Designing a nanobody against a glutaredoxin domain-containing protein

The target is a glutaredoxin domain-containing protein from Pleistophoridae.

Target sequence: MAEILKTDIFPKINEVKEEKRNILIGFKECPYCVRAEEILELRKIEYVYVYRDKEKELEDEIKKCYGHETYPMIFIDGEFVGGCAELKDRYNC

Starting nanobody, numbered sequentially along the chain: QVQLQESGGGLVQPGGSLRLSCAASGFTFDSDIMRWYRQAPGEEREFVAFISEILRRTNYADSVKGRFTISRDNGKNTLYLQMNSLKPEDTAVYFCVAMDLNDRDSWGQGTQVTVSS

The predicted pose of the binder on its target:
Amino acid sequence: MAEILKTDIFPKINEVKEEKRNILIGFKECPYCVRAEEILELRKIEYVYVYRDKEKELEDEIKKCYGHETYPMIFIDGEFVGGCAELKDRYNC
Amino acid sequence: QVQLQESGGGLVQPGGSLRLSCAASGFTFDSDIMRWYRQAPGEEREFVAFISEILRRTNYADSVKGRFTISRDNGKNTLYLQMNSLKPEDTAVYFCVAMDLNDRDSWGQGTQVTVSS
Repeated sequence: MAEILKTDIFPKINEVKEEKRNILIGFKECPYCVRAEEILELRKIEYVYVYRDKEKELEDEIKKCYGHETYPMIFIDGEFVGGCAELKDRYNC
Repeated sequence: QVQLQESGGGLVQPGGSLRLSCAASGFTFDSDIMRWYRQAPGEEREFVAFISEILRRTNYADSVKGRFTISRDNGKNTLYLQMNSLKPEDTAVYFCVAMDLNDRDSWGQGTQVTVSS
């Protein structure tokens, strides 16, 4: 039996909030996603990288609840931060 | 402001190799996200590769993965693209692109790569 990958474990915003997870939803070619990762790495913040379209229901909920349709989509400690610009504001960079 | 100058393009036969260089000046090279894009005639620019020294990571478009290698030499402020096993569909103008800490892109002038029998 093929193993079911556990990286698809965040189907809802409430689950991310309850577990206080650090999550970055993005894609490999996205320079803003890379910049966001660099910020988190420099601050030694552990996070889960969710590849775009792997959690479509979560992405749709983010669009509905926050109006955020671009990448990256970032949660810190379970709270939606936004994208790269908002992450920079959070960490003064 | 960053200034970027590509070089190393030319005419090569299918299966051949070229090494592109991108010399950078007027900025702190280490903090910029460096990328290569290419544009064939009549087409939009397409992503080729990026490198992040902070993440110690490279990434490639599927069409070039396994054949192209991006690298950088921070001592020389130079970005490279080693292109092996070249195919006619790799024919394009290749651009070096830097994104600064304010997320503004600077583009080089491009260098022509032509892969033809």

All structures and binding effects described here are computed, and none has been measured.

Q: In the starting design, our baseline, binder D32 in CDR1 grazes target R35, and I54 in CDR2 rests against target E38, E41 and L42. What do D32E and I54M do?

A: The variant is predicted to bind more weakly. E32 makes no lasting contact, and M54 keeps only target E38. Flexible methionine may fit this helix surface less well than branched isoleucine.

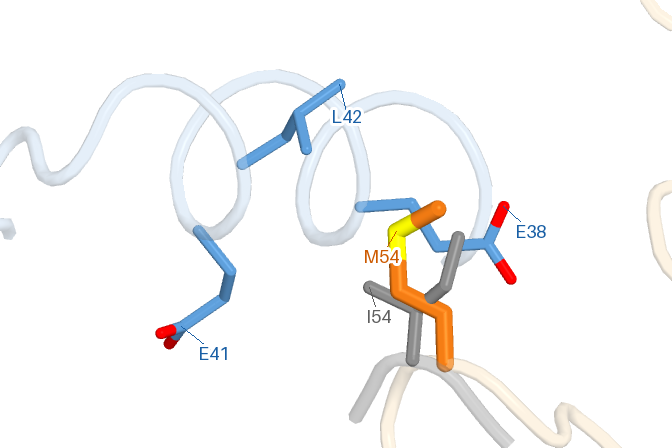
I54M beside target E38, E41 and L42, with the old side chain gray, the new one orange and target residues blue. Here and below, any dashes link polar atoms that lie close in one sampled model; the description keeps to bonds found in a majority of the models.

Q: Binder I33 lies against target V34, R35 and E38, near the patch I54 covers. How do I33E and I54K fare?

A: Predicted affinity is much lower, and the model finds no reliable placement for the binder. Charges probably substitute poorly for these hydrophobic contacts, and E33 could also repel target E38.

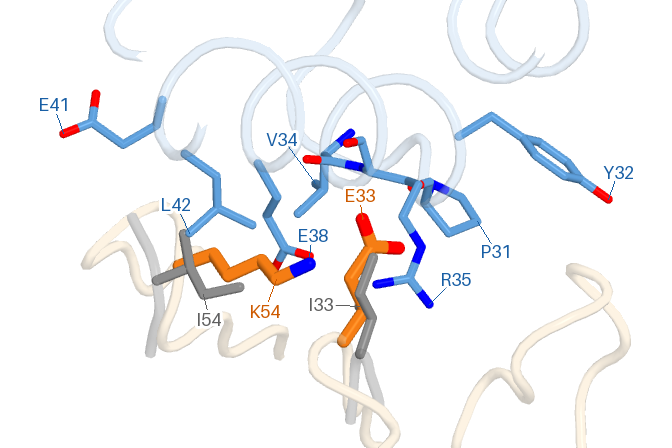
I33E and I54K overlaid on the baseline pose, with target P31, Y32, V34, R35, E38, E41 and L42.

Q: Binder I54 touches target E38, E41 and L42, while N59 brushes target K28. What follows from I54L and N59R?

A: This variant is predicted to bind much more weakly. L54 loses target E41, and R59 lies against target K28. New salt bridges join R59 to target E37 and binder R57 to target E41, but binder I33 trades target E38 for P31, and binder D103 loses its salt bridge to target R35. The new charge pairs may come at the expense of fit elsewhere.

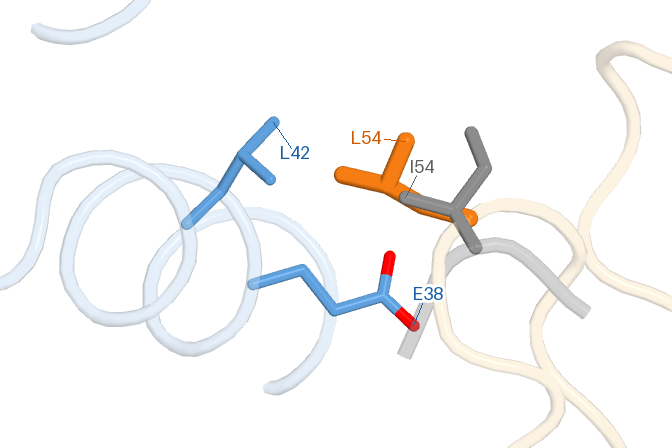
I54L with target E38 and L42, the old binder superimposed on the new pose.

Q: Binder L55 covers target E37, E38 and E41, R57 forms a salt bridge with target E37, and N59 skims target K28. What about L55F, R57L and N59Y?

A: Predicted affinity is far lower, with no dependable pose. Leucine cannot pair with target E37 as arginine does, and the added rings may crowd CDR2.

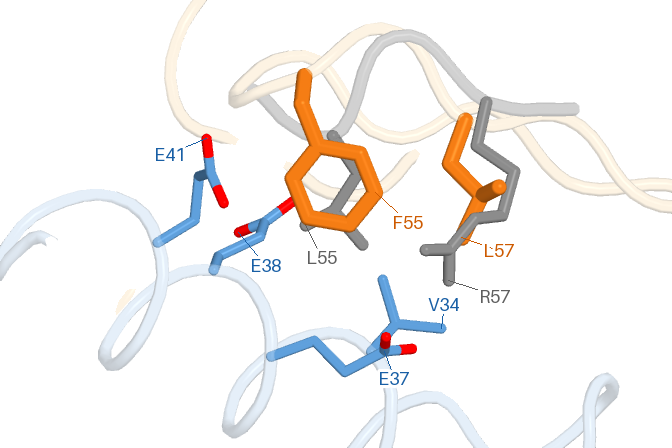
L55F and R57L overlaid on the baseline pose, with target V34, E37, E38 and E41.

Q: Binder R35 touches target P31, S52 hydrogen-bonds to target E38, and the backbone of L101 in CDR3 bonds to target K88. How do R35E, S52P and L101K affect binding?

A: The variant is predicted to bind far more weakly, and its position is uncertain. Proline removes the hydroxyl suited to target E38 and may distort CDR2, although the charge changes could matter too.

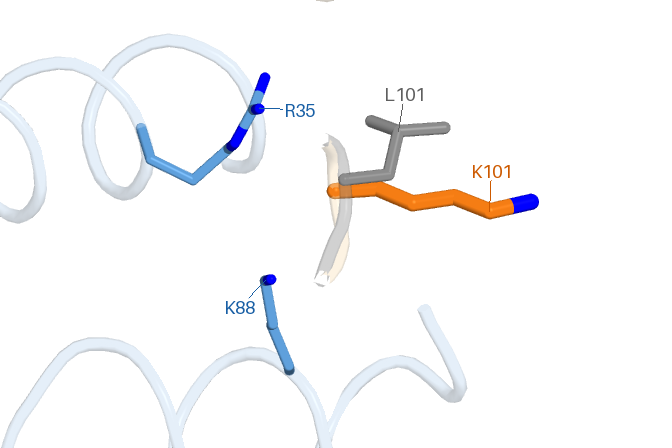
L101K overlaid on the baseline pose, with target R35 and K88.

Q: Binder D32 lightly touches target R35, while S52 and R57 make polar contacts with target E38 and E37, respectively. What happens with D32L, S52T and R57H?

A: Predicted affinity is much lower, and no convincing complex emerges. Histidine is shorter than arginine and mostly neutral, so it probably cannot keep the salt bridge. Threonine retains a hydroxyl, but its methyl group may not fit.

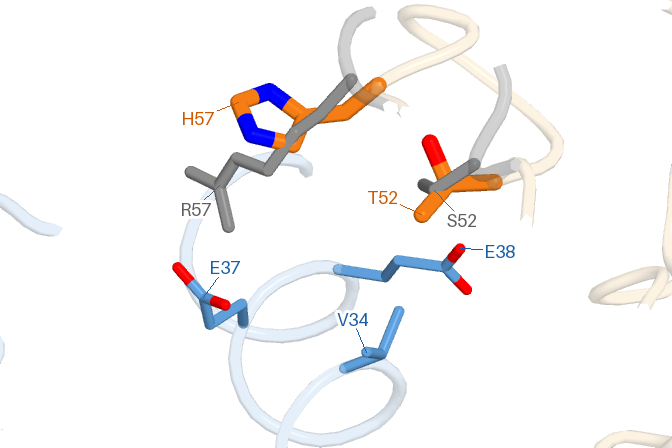
S52T and R57H overlaid on the baseline pose, with target V34, E37 and E38.

Q: Binder F29 has no persistent target contact, and D32 only grazes target R35. What is the effect of F29D and D32Y?

A: The variant is predicted to bind more weakly. D29 stays clear of the target, Y32 brushes target L42, and the binder shifts. Binder I33 loses target E38, binder R35 loses target P31, and binder M99 loses its backbone hydrogen bond to target R35. Reshaping CDR1 may thus disturb contacts beyond the edited positions.

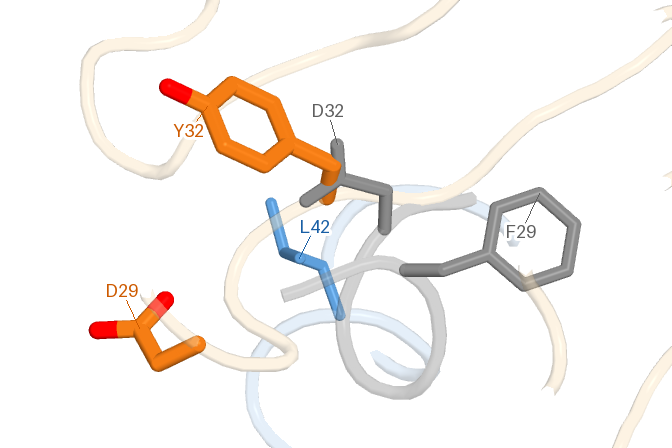
D32Y and F29D with target L42, the old binder superimposed on the new pose.

Q: Binder D32 is just within reach of target R35, and L55 rests on target E37, E38 and E41. Do D32N and L55I change anything?

A: Predicted affinity is lower. I55 keeps the same partners, N32 has no stable contact, and binder M99 comes off target Y32. Lost charge or altered branching could be responsible; the contacts do not say which.

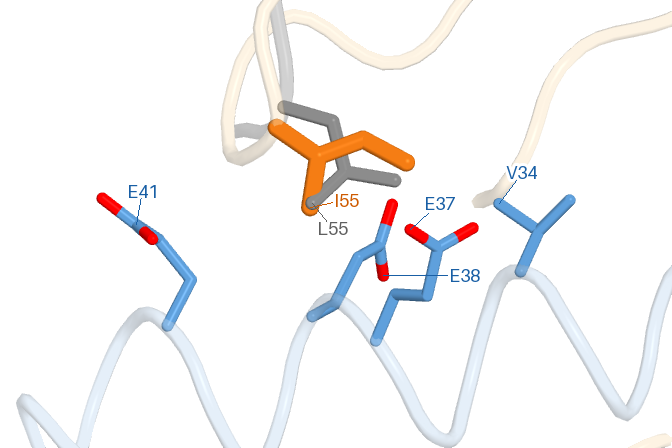
L55I with target V34, E37, E38 and E41.

Q: Binder F29 makes no regular target contact, while S31 and L101 use their backbones to hydrogen-bond to target R35 and K88, respectively. How do F29D, S31F and L101R fare?

A: The variant is predicted to bind more tightly, so all three edits enter the baseline. The backbone bonds survive, F31 reaches target L42, and binder M99 now lies against target R35. D29 still makes no lasting contact. Added hydrophobic packing plausibly helps, but no edit can be credited alone.

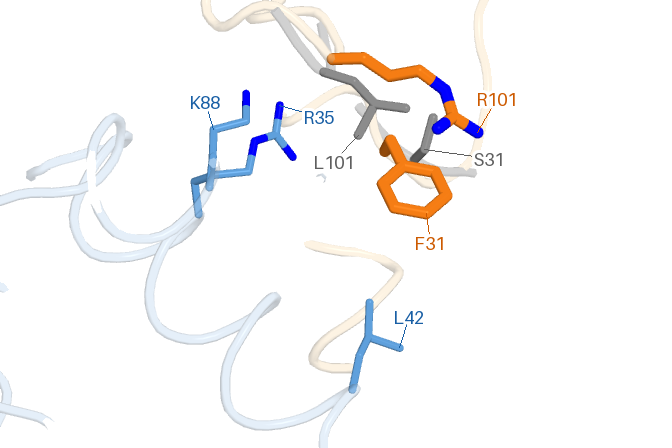
S31F and L101R with target R35, L42 and K88.

Q: Binder F31 bonds to target R35 and touches L42, F50 sits on target V34, and L55 spans target E37, E38 and E41. What comes of F31G, F50H and L55F?

A: Predicted affinity is lower. G31 keeps the backbone bond but loses target L42, while F55 trades target E37 for L42. New polar links join H50 to the backbone of target K28, the F55 backbone to target E38, and binder R57 to target E41. However, binder I33 leaves target E38 and M99 leaves target R35, so lost packing may outweigh these gains.

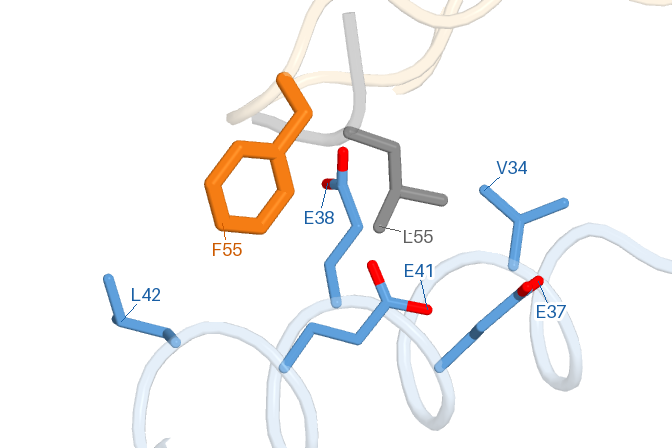
L55F with target V34, E37, E38, E41 and L42.

Q: Binder N59 now rests against target K28, and D103 touches target Y32 while forming salt bridges with target R35 and K88. What do N59D and D103M do?

A: This variant is predicted to bind more tightly and becomes the baseline. D59 only skims target K28, though their opposite charges may attract. M103 gives up the salt bridges and lies across target Y32, R35, C84 and A85. That packing may offset several costs: binder F31 and D100 lose their backbone bonds to target R35, M99 slips off it, and binder D32 presses against like-charged target E38.

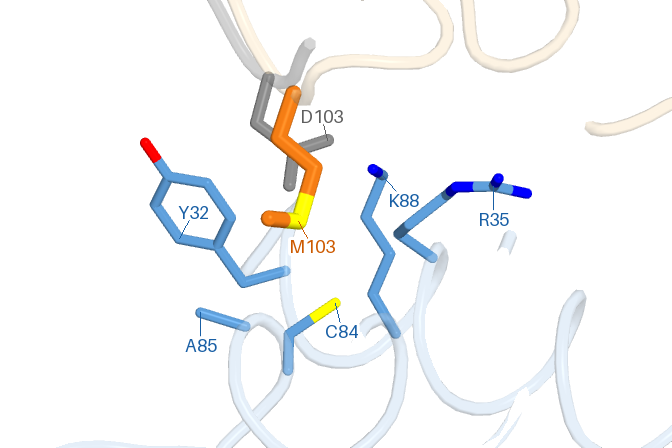
D103M with target Y32, R35, C84, A85 and K88.

Q: Binder F50 contacts target V34, and M103 covers target Y32, R35, C84 and A85. What happens with F50L and M103D?

A: Predicted affinity is higher, and both edits are carried forward. L50 still touches target V34, and D103 restores the salt bridges to target R35 and K88. Binder F31, M99 and D100 regain their lost contacts with target R35, and D32 withdraws from target E38. Since position 103 is back where it began, the net gain over these two variants comes from N59D and F50L, separately or together.

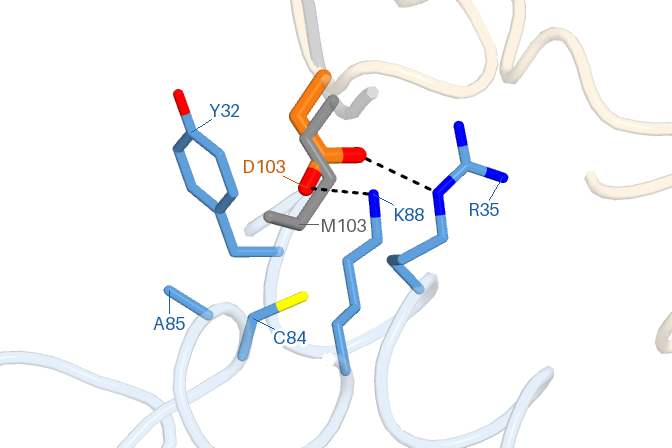
M103D with target Y32, R35, C84, A85 and K88.

Q: Binder R35 touches target P31, I54 rests on target E38 and L42, and M99 lies against target P31, Y32 and R35. How do R35W, I54R and M99W fare?

A: The variant is predicted to bind much more weakly. The tryptophans keep the same partners, but R54 loses target L42. Binder R101 loses its bond to target K88, and D103 leaves target Y32. Like charges also approach, with binder D32 near target E38 and binder K65 near target K28. The bulky rings may be pushing the binder out of alignment.

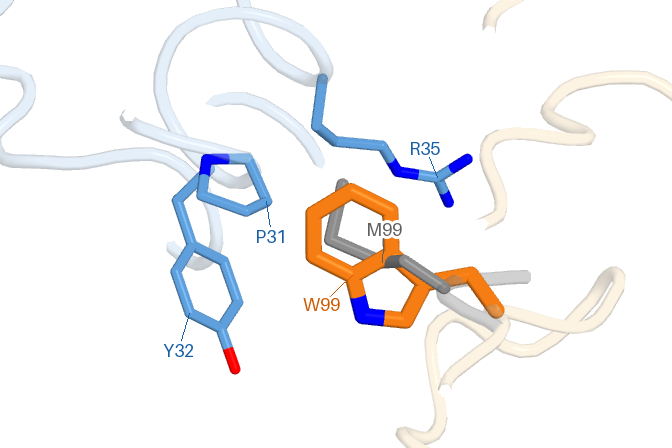
M99W with target P31, Y32 and R35, the old binder superimposed on the new pose.

Q: Binder L55 covers target E37, E38 and E41, while D103 touches target Y32 and pairs with target R35 and K88. What about L55S and D103Y?

A: Predicted affinity is far lower, and the binder cannot be placed with confidence. Serine probably covers too little of the helix. Tyrosine removes the salt bridges and may be too rigid to pack as methionine does.

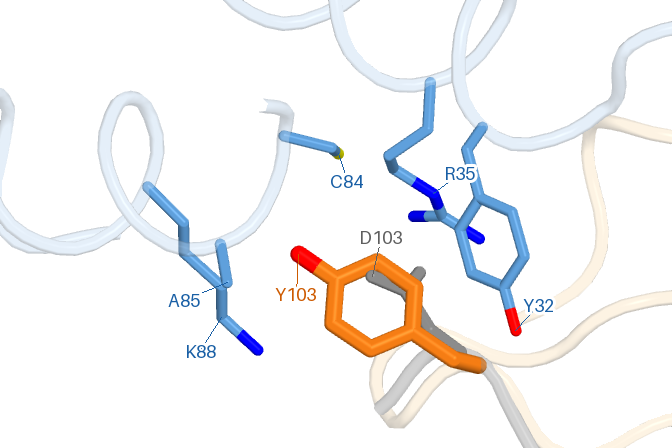
D103Y overlaid on the baseline pose, with target Y32, R35, C84, A85 and K88.

Q: Binder I54 contacts target E38 and L42, and D103 sits by target Y32, bridging target R35 and K88. What follows from I54A and D103P?

A: This variant is predicted to bind more weakly. A54 keeps only target E38, and P103 only target Y32. Alanine seems too short to reach target L42, and proline offers neither aspartate's charge nor methionine's reach.

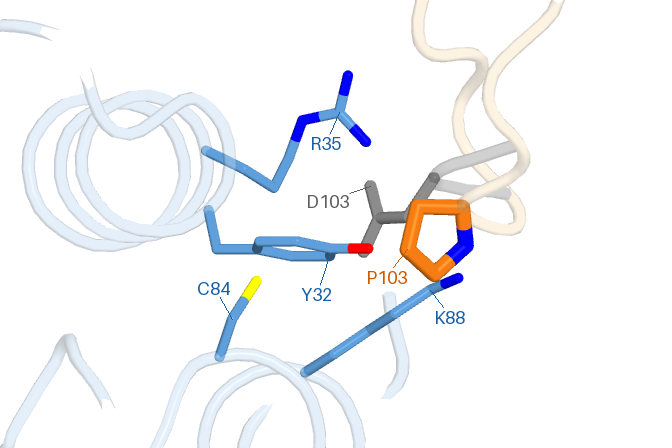
D103P with target Y32, R35, C84 and K88.

Q: Binder I54 lies against target E38 and L42, and the R101 backbone hydrogen-bonds to target K88. What is the effect of I54Y and R101K?

A: Predicted affinity is lower. Y54 and K101 keep those contacts, but binder F31 loses its bond to target R35. Binder D32 forms a salt bridge with that arginine while nearing like-charged target E38. These small rearrangements do not clearly explain the result.

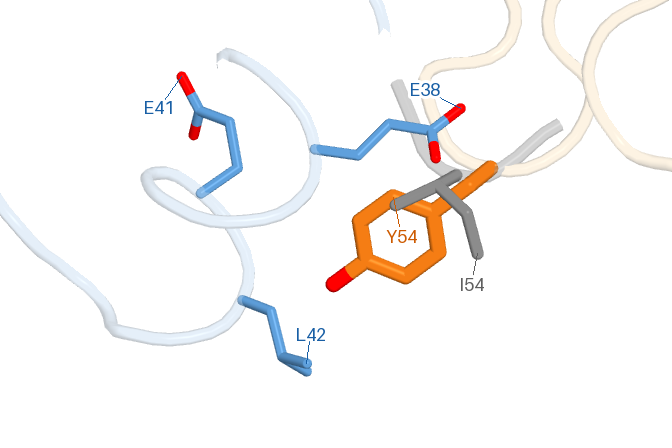
I54Y with target E38, E41 and L42.

The best design overall carries F29D, S31F, F50L, N59D and L101R. Its predicted affinity is much higher than the starting design's, and its interface is modelled with confidence.

Final sequence: QVQLQESGGGLVQPGGSLRLSCAASGFTDDFDIMRWYRQAPGEEREFVALISEILRRTDYADSVKGRFTISRDNGKNTLYLQMNSLKPEDTAVYFCVAMDRNDRDSWGQGTQVTVSS

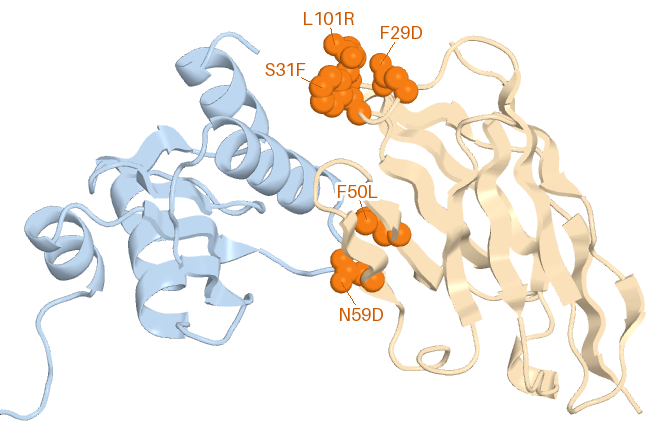
The whole final complex, with the target pale blue, the binder pale orange and side chains that differ from the start as orange spheres.

What does this target want? Because edits came in groups, each preference is an inference. Along the target helix from V34 to L42, the predictions favor medium-sized hydrophobic side chains at binder I33, L50, I54 and L55, with the small hydroxyl of S52 facing target E38 and the positive charge of R57 facing target E37.

They also favor acids opposite the target's basic residues. Binder D103 pairs with target R35 and K88, though methionine is tolerated there. Binder D59 lies against target K28, which also bonds to framework D62 and the Y60 backbone. Binder R35 and M99 cover target P31, M99 also reaches target Y32 and R35, and framework F47 meets target E29. Backbone hydrogen bonds from binder F31 and D100 to target R35, and from R101 to target K88, complete the interface.

The predictions argue against charges at binder positions 33 and 54, tryptophans at 35 and 99, and replacing D32, S52, I54, L55 or R57, even with similar residues. They give little reason to chase a new salt bridge or hydrogen bond that disturbs the existing fit.